# Side-chain substitutions in a minibinder against PefA

The starting design was a helical minibinder of 77 residues, modelled with its first and fourth helices lying against strands and adjoining loops of the Yersinia fimbrial protein PefA. All structures and outcomes described here came from computation, and none was measured experimentally.

Target sequence: MKKSIISSVIALGVMGGSAAYAAPIDVTFTGGVTAKTCDIAVSPSPGVMGNTVDLGVVGQGQTGQPVTFALTASNATTPECVSLSAQETAEVMWLSSKMDGVGLGMTSGDATGSRVLLTSVNAKDAQVSINSANTSAAFEANKVIGDGFKFEAKLQGGQVPGKFQSVASVQVLYK

Starting binder sequence: SERKRKRFIQVVRFQIRYLETEDDPEERRFLVAIEEALRRFEERGNTIEAFFADISPFAGTPMYIQFKRLVEKALED

The two are predicted to dock like this:
């Protein structure tokens, strides 16, 4: 377990040897610089906690009830968010190693063959099914500080029962 | 254009962040290839076509196809 042992280098004032002045020490400044953009987060709602959307339990071959979730500005008051207009486009992009022609397949669990059916609710062109042919949906950009970019998810049960989890990544690009 | 170049880099970095969380060996190899291609793109000013040439060994895989479609959407006006 290597996590706790770190550069305690310092334990040492080792230095001051015979020099007429103290030994130099290293000072580390750390931080980050992020791109200036209007970042999104998952809004809390029934069935949605943190970044997890709970699709419930379905029978083999059955499709569950829809769960709606929204992607909204992490901080709606930033200049990058408040300056967005309906004339700009937010491309909401999805990635999953298990995305296929139907939707998002299982990334872990036992219920092989089951899928998340993921559909946009308030995109520009209508409801867009997210799958390997349609990996993104376009929204009016100012929805990010309004109702959000809304999606609806349903669990489509396959023929193998068991636990199901699908993990996907999402990001927005403004154009 | 500079705007499209910035959009492209955003999609590449999104792909990298996604791939960094994956344990699958083929996805790890794609990550390495994309990171190297991005370095060349940024340092040498390579074209987007040259970027895709650098990752062409992955052509036809679902992850490559998925990535390429996102790039196409990002570059649309």
């Amino acid at each position: 377990m290597k996590k706790s042992i770190i550069s305690s280098v310092i334990a040492l004032g080792v230095m001051g040897g015979s020099a007429a002045y103290a030994a130099p020490i290293d000072v580390t400044f750390t931080g980050g610089v992020t791109a200036k953009t209007c970042d999104i987060a998952v809004s809390p709602s029934p069935g949605v906690m943190g970044n997890t959307v709970d699709l419930g339990v379905v029978g083999q071959g059955q499709t569950g009830q829809p769960v709606t979730f929204a992607l909204t500005a992490s901080n709606a008051t930033t200049p990058e968010c408040v300056s967005l207009s309906a004339q700009e486009t937010a491309e909401v992009m999805w990635l999953s190693s298990k995305m296929d022609g139907v939707g998002l397949g299982m990334t872990s669990g036992d219920a092989t063959g089951s899928r998340v059916l993921l559909t946009s609710v308030n995109a520009k062109d209508a409801q867009v099914s997210i799958n390997s042919a349609n990996t993104s949906a376009a929204f009016e950009a100012n929805k990010v500080i309004g109702d959000g970019f809304k999606f609806e998810a349903k669990l489509q049960g396959g023929q193998v029962p068991g636990k199901f989890q699908s993990v996907a990544s999402v990001q927005v690009l403004y154009k | 254009s500079e705007r499209k170049r910035k959009r492209f880099i955003q999609v590449v970095r999104f792909q990298i962040r996604y791939l960094e969380t994956e344990d699958d060996p083929e996805e790890r190899r794609f990550l390495v290839a994309i990171e190297e291609a991005l370095r060349r793109f940024e340092e040498r000013g390579n074209t987007i076509e040259a970027f895709f040439a650098d990752i062409s060994p992955f052509a036809g895989t679902p992850m490559y196809i998925q990535f390429k479609r996102l790039v196409e959407k990002a570059l649309e006006d």

On helix 1, binder residues V11, F14, Q15 and Y18 covered a patch around the target's M93 and L95, while R7 reached its L173 and K175. Helix 4 contributed Q66, R69, L70, K73 and A74. Throughout, residues numbered 91 or higher belong to the target, and the others to the binder.

## The two helices against the target's strands

The first candidate combined F14H, E27R and L70F. F14 had rested on the target's M93, L95 and S169 to Q171, E27 had grazed S97, and L70 had lain against M93, L95 and T135. After these substitutions, the binder was predicted to hold the target far more loosely than the starting design did. No reliable pose emerged. A more polar ring at 14 or crowding at 70 may have been responsible, but the effects could not be separated.

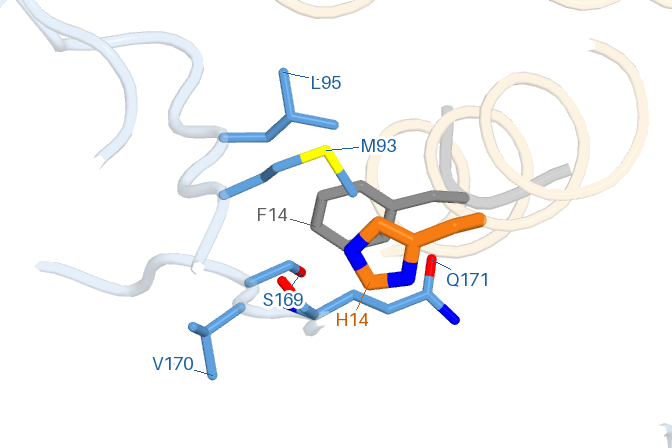
F14H laid onto the earlier pose, with the old side chain in gray, the new one in orange, and target residues including M93, L95 and Q171 in blue. Throughout, dashed lines are the polar contacts of just the one model drawn; only those that persist from model to model count as bonds in the text.

The next candidate carried R7W, V11F and R69L. R7 had contacted the target's L173 and K175, V11 had touched M93, and R69 had hydrogen-bonded to the S132 backbone. The combination greatly hurt predicted binding and was discarded. The binder could not be placed with confidence, so crowding by the larger aromatic side chains remained only a conjecture.

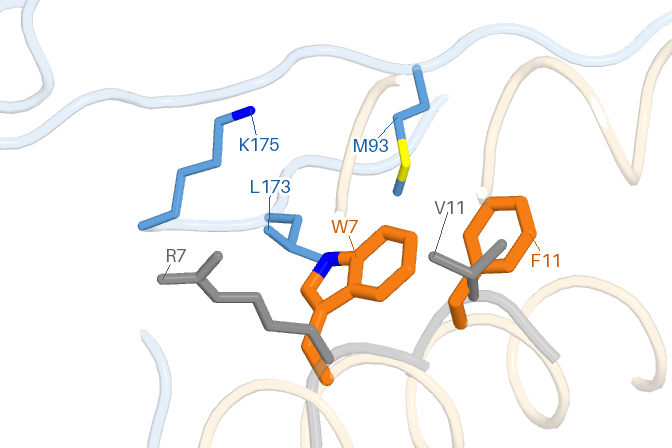
R7W and V11F laid onto the earlier pose, beside target residues M93, L173 and K175.

Y18F removed the hydroxyl from a ring that had lain on the target's L95, S96 and S169 and hydrogen-bonded to the S97 backbone. With it, the modelled binder held the target far more firmly, and this became the best design so far. F18 contacted L95, S96 and S97 without the hydrogen bond. A partly buried hydroxyl must shed its water, and here that cost may have exceeded what the bond returned.

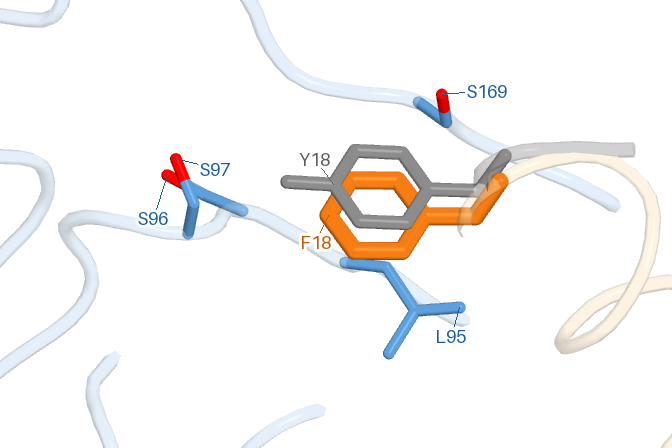
Y18F with target residues L95, S96, S97 and S169.

I65N, K73R and E76S were then made on the F18 design. I65 had lacked a stable target contact, K73 had leaned on E91 and bonded through its own backbone to K175, and E76 had only brushed K175. Predicted binding was about level with the best design so far, and the set was not kept. R73 added a salt bridge to E91 and a hydrogen bond to S136, while S76 hydrogen-bonded to K175. Competition from water probably left these polar pairings with little net value.

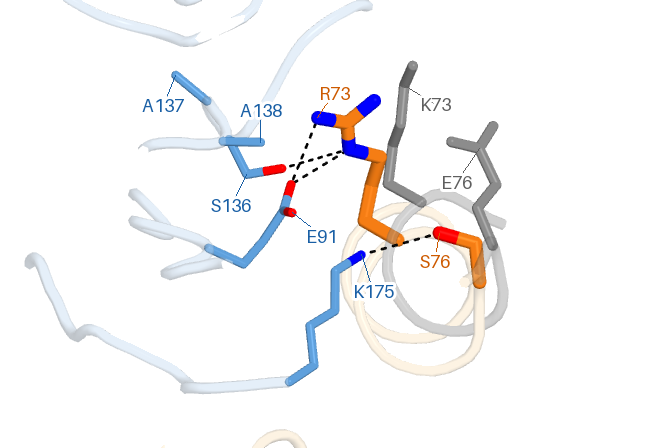
K73R and E76S with target residues including E91, S136 and K175.

F14T, L70Y and K73E together altered the binder residues sharing the target's M93 and L95, along with the lysine beside E91. If these substitutions were made, the prediction ran, the binder would bind far worse. No dependable pose was found. The lost ring at 14, the extra bulk at 70 and a negative charge near E91 were all plausible causes.

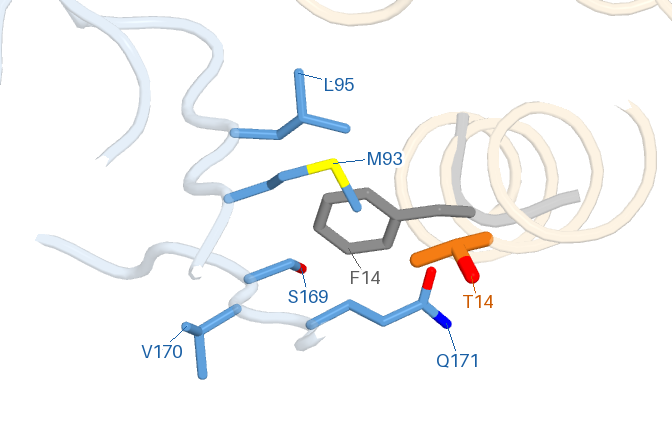
F14T laid onto the earlier pose, among target residues M93, L95 and S169 to Q171.

## Around the target's L95 and the polar rim

Q15L, E22Q and M63I were introduced together. Q15 had rested on the target's L95, E22 had grazed S97, and M63 had made no consistent contact. After the change, the binder was predicted to hold on far more tightly, and all three substitutions joined F18 in the best design so far. L15 only skimmed L95, Q22 still grazed S97, and I63 lightly touched S96 and S97. Elsewhere, F14 reached the target's W94, R17 hydrogen-bonded to Q171, and Q66 bonded to the S96 backbone. This suggested a better seating of the helices, although this candidate alone could not show which substitution mattered.

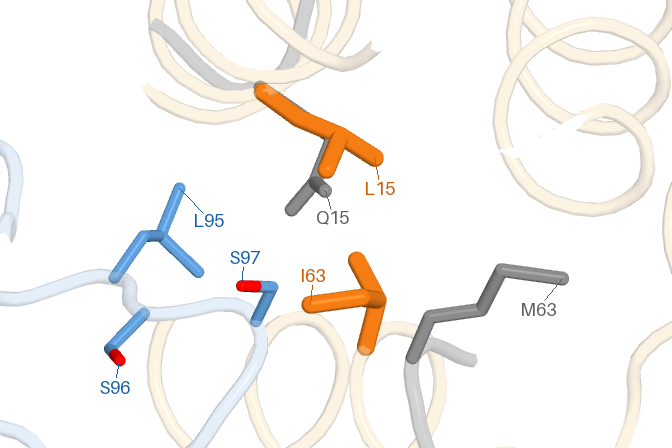
Q15L and M63I with target residues L95, S96 and S97.

Q22E and I63M restored the original residues at positions that lightly touched the target's loop around S97, and came with I48V, which lay away from the interface. The set left predicted binding essentially unchanged and was not adopted. M63 now met L95, and binder Q10 engaged Q171 to L173, while the F14 contact with W94 and the R17 bond to Q171 disappeared. Neither Q22 nor I63 therefore seemed essential.

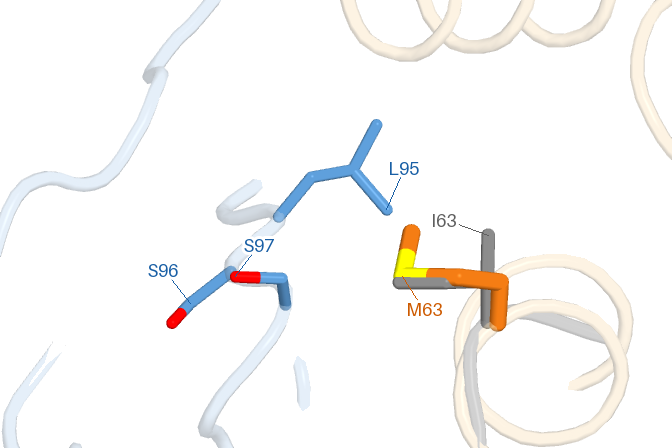
I63M beside target residues L95, S96 and S97.

K73R was next made alone, replacing the lysine that lay against the target's E91. With arginine, the binder was expected to hold the target about as firmly, so lysine stayed. R73 kept the backbone bond to K175 and again formed a salt bridge with E91, which apparently offered little beyond the positive charge already nearby.

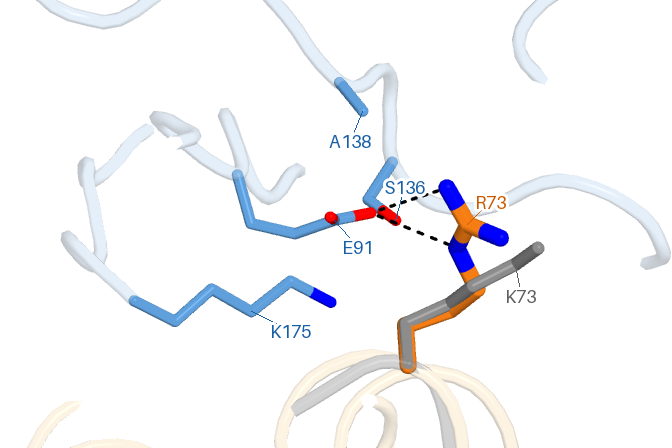
K73R with target residues E91, S136, A138 and K175.

L15Q returned glutamine to the position where leucine had just skimmed the target's L95. Computed binding was sharply down against the best design so far, which singled out L15 as important and kept it in place. Q15 actually touched L95 more fully, while Q66 lost its contact with T135, so the local contacts did not explain the result. Leucine may have stabilized helix 1, or avoided the cost of burying an amide beside a nonpolar surface.

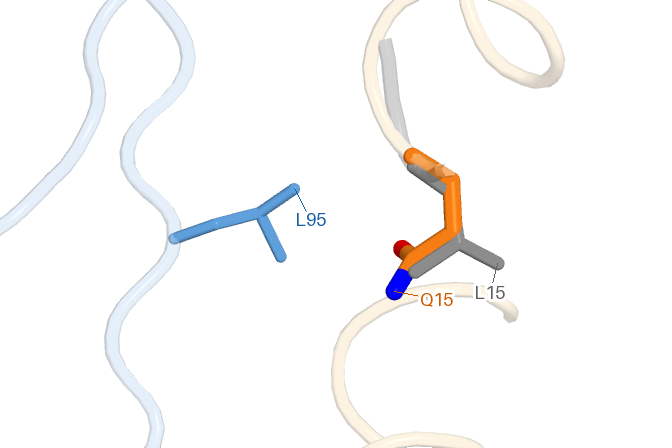
L15Q beside target residue L95.

R69N shortened and neutralized a side chain that by then rested on the target's A133. If it was made, the binder was predicted to bind about equally well, and it was not carried forward. N69 hydrogen-bonded to the S132 backbone, and the backbone of binder E76 bonded to K175. This loop of the target evidently did not require arginine's length or charge.

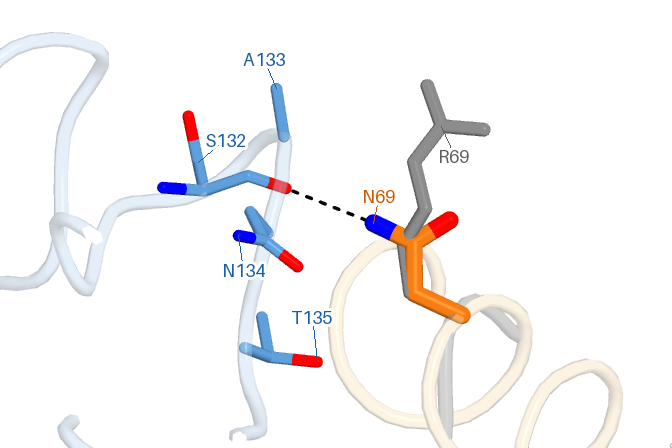
R69N with target residues S132 to T135.

## The M93 patch and its borders

F14L put a smaller, aliphatic side chain in place of the ring spanning the target's M93 to L95 and S169 to Q171. After this substitution, the modelled binder held on far more loosely. L14 retained M93, L95 and Q171 but no longer reached W94, S169 or V170, and the R17 bond to Q171 was lost. New contacts from Q10 to L173 and F18 to S169 did not compensate. Hydrophobicity alone seemed insufficient, perhaps because a broad, flat ring was needed to cover both strands.

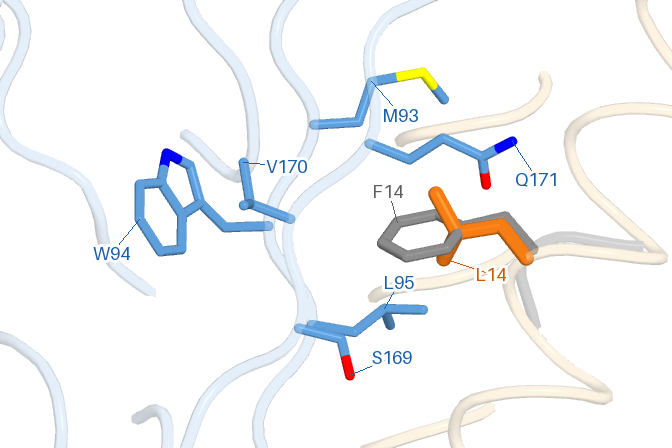
F14L among target residues M93 to L95 and S169 to Q171.

Another candidate combined R7A, F18L and R69E. R7 had lain on the target's L173 and K175, F18 on L95 to S97, and R69 on A133. The set severely weakened predicted binding. A7 kept only L173, L18 lost S97, and E69 merely brushed A133 to T135. R17 lost its bond to Q171, although Q10 bonded to Q171 and V172 and L15 settled onto L95. Reduced coverage by the smaller side chains was a likely contributor, but no single substitution could be blamed.

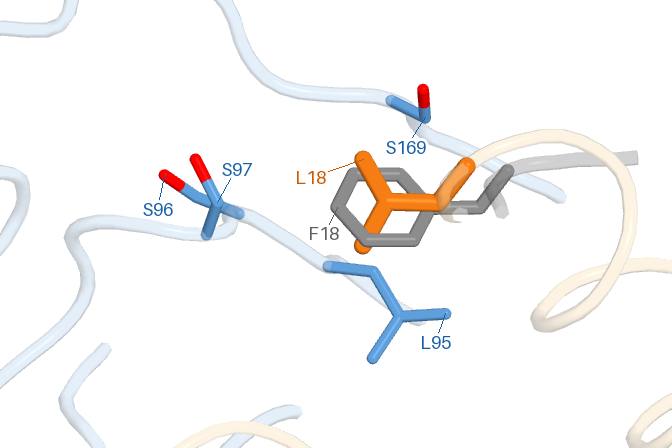
F18L with target residues L95, S96, S97 and S169.

R7M, L70N and K73Q replaced the arginine on the target's L173 and K175, the leucine on M93, L95 and T135, and the lysine on E91. With them, the binder held the target about as firmly in the prediction, and the best design so far stood. M7 preserved the arginine's contacts. N70 stayed on M93 and hydrogen-bonded to T135 and the W94 backbone, while Q73 bonded to N134, T135 and S136. Binder R3 and A74 also gained contacts with K175, and Q10 with L173. The new polar network may have offset the lost nonpolar contact with L95.

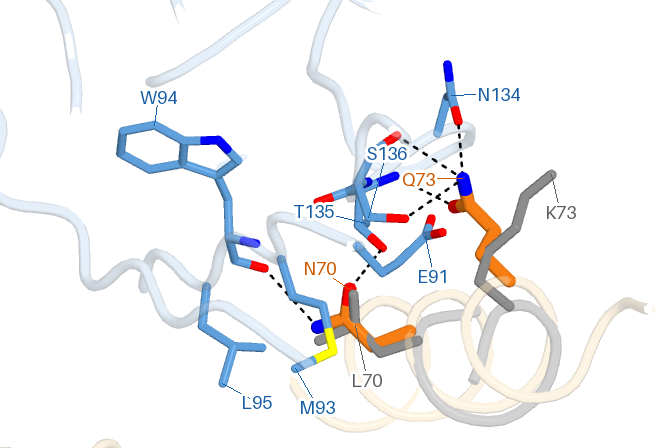
L70N and K73Q with target residues E91, M93 to L95 and N134 to S136.

R69Q placed a neutral amide where arginine had leaned on the target's A133. Predicted binding was flat against the best design so far, and R69 was retained. Q69 maintained the A133 contact and hydrogen-bonded to the S132 backbone, again suggesting a permissive position where an extra bond counted for little.

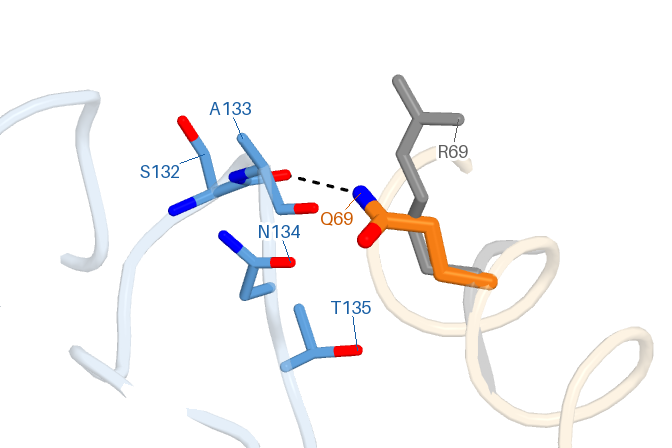
R69Q beside target residues S132 to T135.

F14Q exchanged the ring lying across the target's M93 and Q171 strands for a flexible polar side chain. If this substitution was made, the binder was expected to bind far worse. Q14 touched L95 and Q171 and hydrogen-bonded to Q171 and the M93 backbone, while Q10 gained contacts with V172 and L173, and F18 with S169. As with leucine, the likely problem was the missing aromatic surface, which hydrogen bonds did not replace.

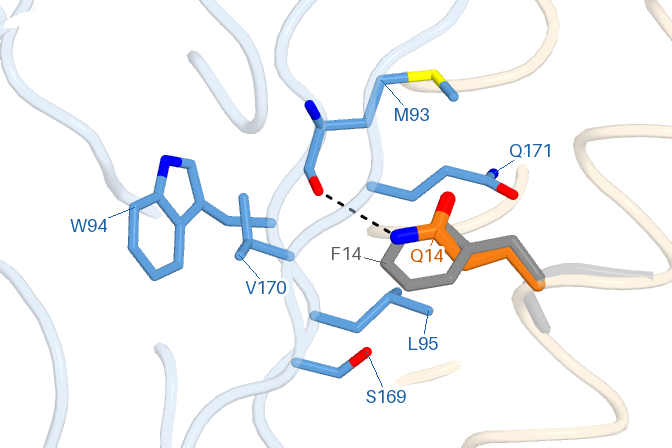
F14Q among target residues M93 to L95 and S169 to Q171.

R7Y, T47S and R69H came together. R7 had contacted the target's L173 and K175, and R69 its A133, whereas the loop residue T47 had no lasting partner on the target. The set made no appreciable difference to computed binding and was left aside. Y7 kept the same neighbours, and H69 rested on A133 and N134, bonding to the A133 backbone. Q10 reached L173, and the backbones of A74 and E76 bonded to K175. These peripheral positions appeared able to accommodate rings without profiting from them.

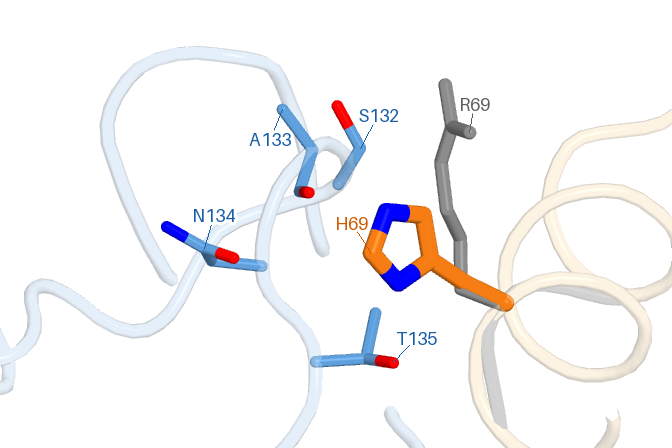
R69H with target residues S132 to T135.

L70Y alone enlarged the helix 4 residue seated on the target's M93, L95 and T135. After it, the binder was predicted to hold on far more loosely than the best design so far. Y70 nevertheless extended to W94 and S136 and hydrogen-bonded to T135 and the W94 backbone, and K73 gained a salt bridge with E91. Meanwhile, F14 lost W94 and Q66 lost T135. Since the smaller asparagine had been tolerated in combination, bulk seemed a likelier cause than polarity, with the ring perhaps disturbing the fit of its neighbours.

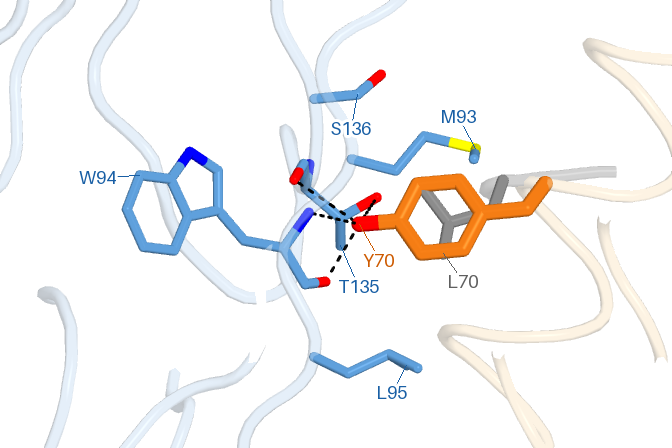
L70Y with target residues M93 to L95, T135 and S136.

Q10F introduced a ring where glutamine had only grazed the target's Q171 and L173. With it, the modelled binder held the target about as firmly, and the substitution was not kept. F10 lay against M93 and Q171 to L173, but R17 lost its hydrogen bond to Q171. The gain and the loss may have cancelled.

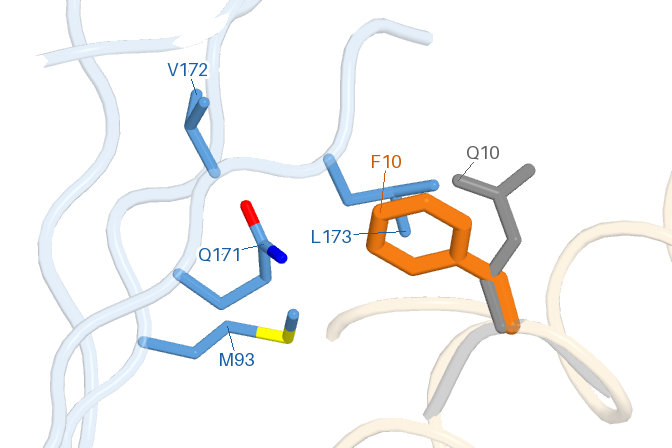
Q10F with target residues M93, Q171, V172 and L173.

## The interface as a whole

The best design overall carried Q15L, Y18F, E22Q and M63I. It was predicted to bind far better than the starting design, and its interface was modelled with confidence.

Final binder sequence: SERKRKRFIQVVRFLIRFLETQDDPEERRFLVAIEEALRRFEERGNTIEAFFADISPFAGTPIYIQFKRLVEKALED

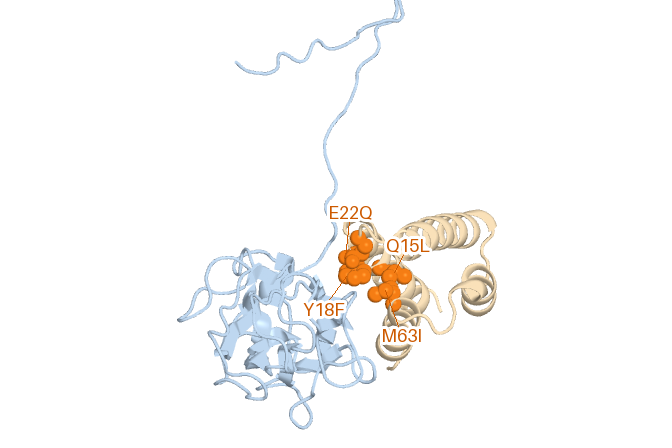
The final complex, with the target in pale blue, the binder in pale orange, and side chains that differ from the start as orange spheres.

The predictions favored a well-fitted nonpolar cover over the target's M93 and L95. On the binder, this meant phenylalanine at 14 to span the neighbouring strands, phenylalanine over tyrosine at 18, and leucine over glutamine at 15. Position 70 suited a modest side chain such as leucine, with asparagine tolerated alongside other substitutions. Q66 and R17 supplied hydrogen bonds to the target's S96 backbone and Q171, although neither was varied.

The predictions disfavored replacing the ring at 14 or placing tyrosine at 70. Leucine at 18, phenylalanine at 11 and glutamate at 69 or 73 occurred only in poorly performing combinations, so they remained suspect without being individually implicated. Rim positions 7, 69 and 73 accepted several side chains, but extra hydrogen bonds and salt bridges there brought no clear predicted gain.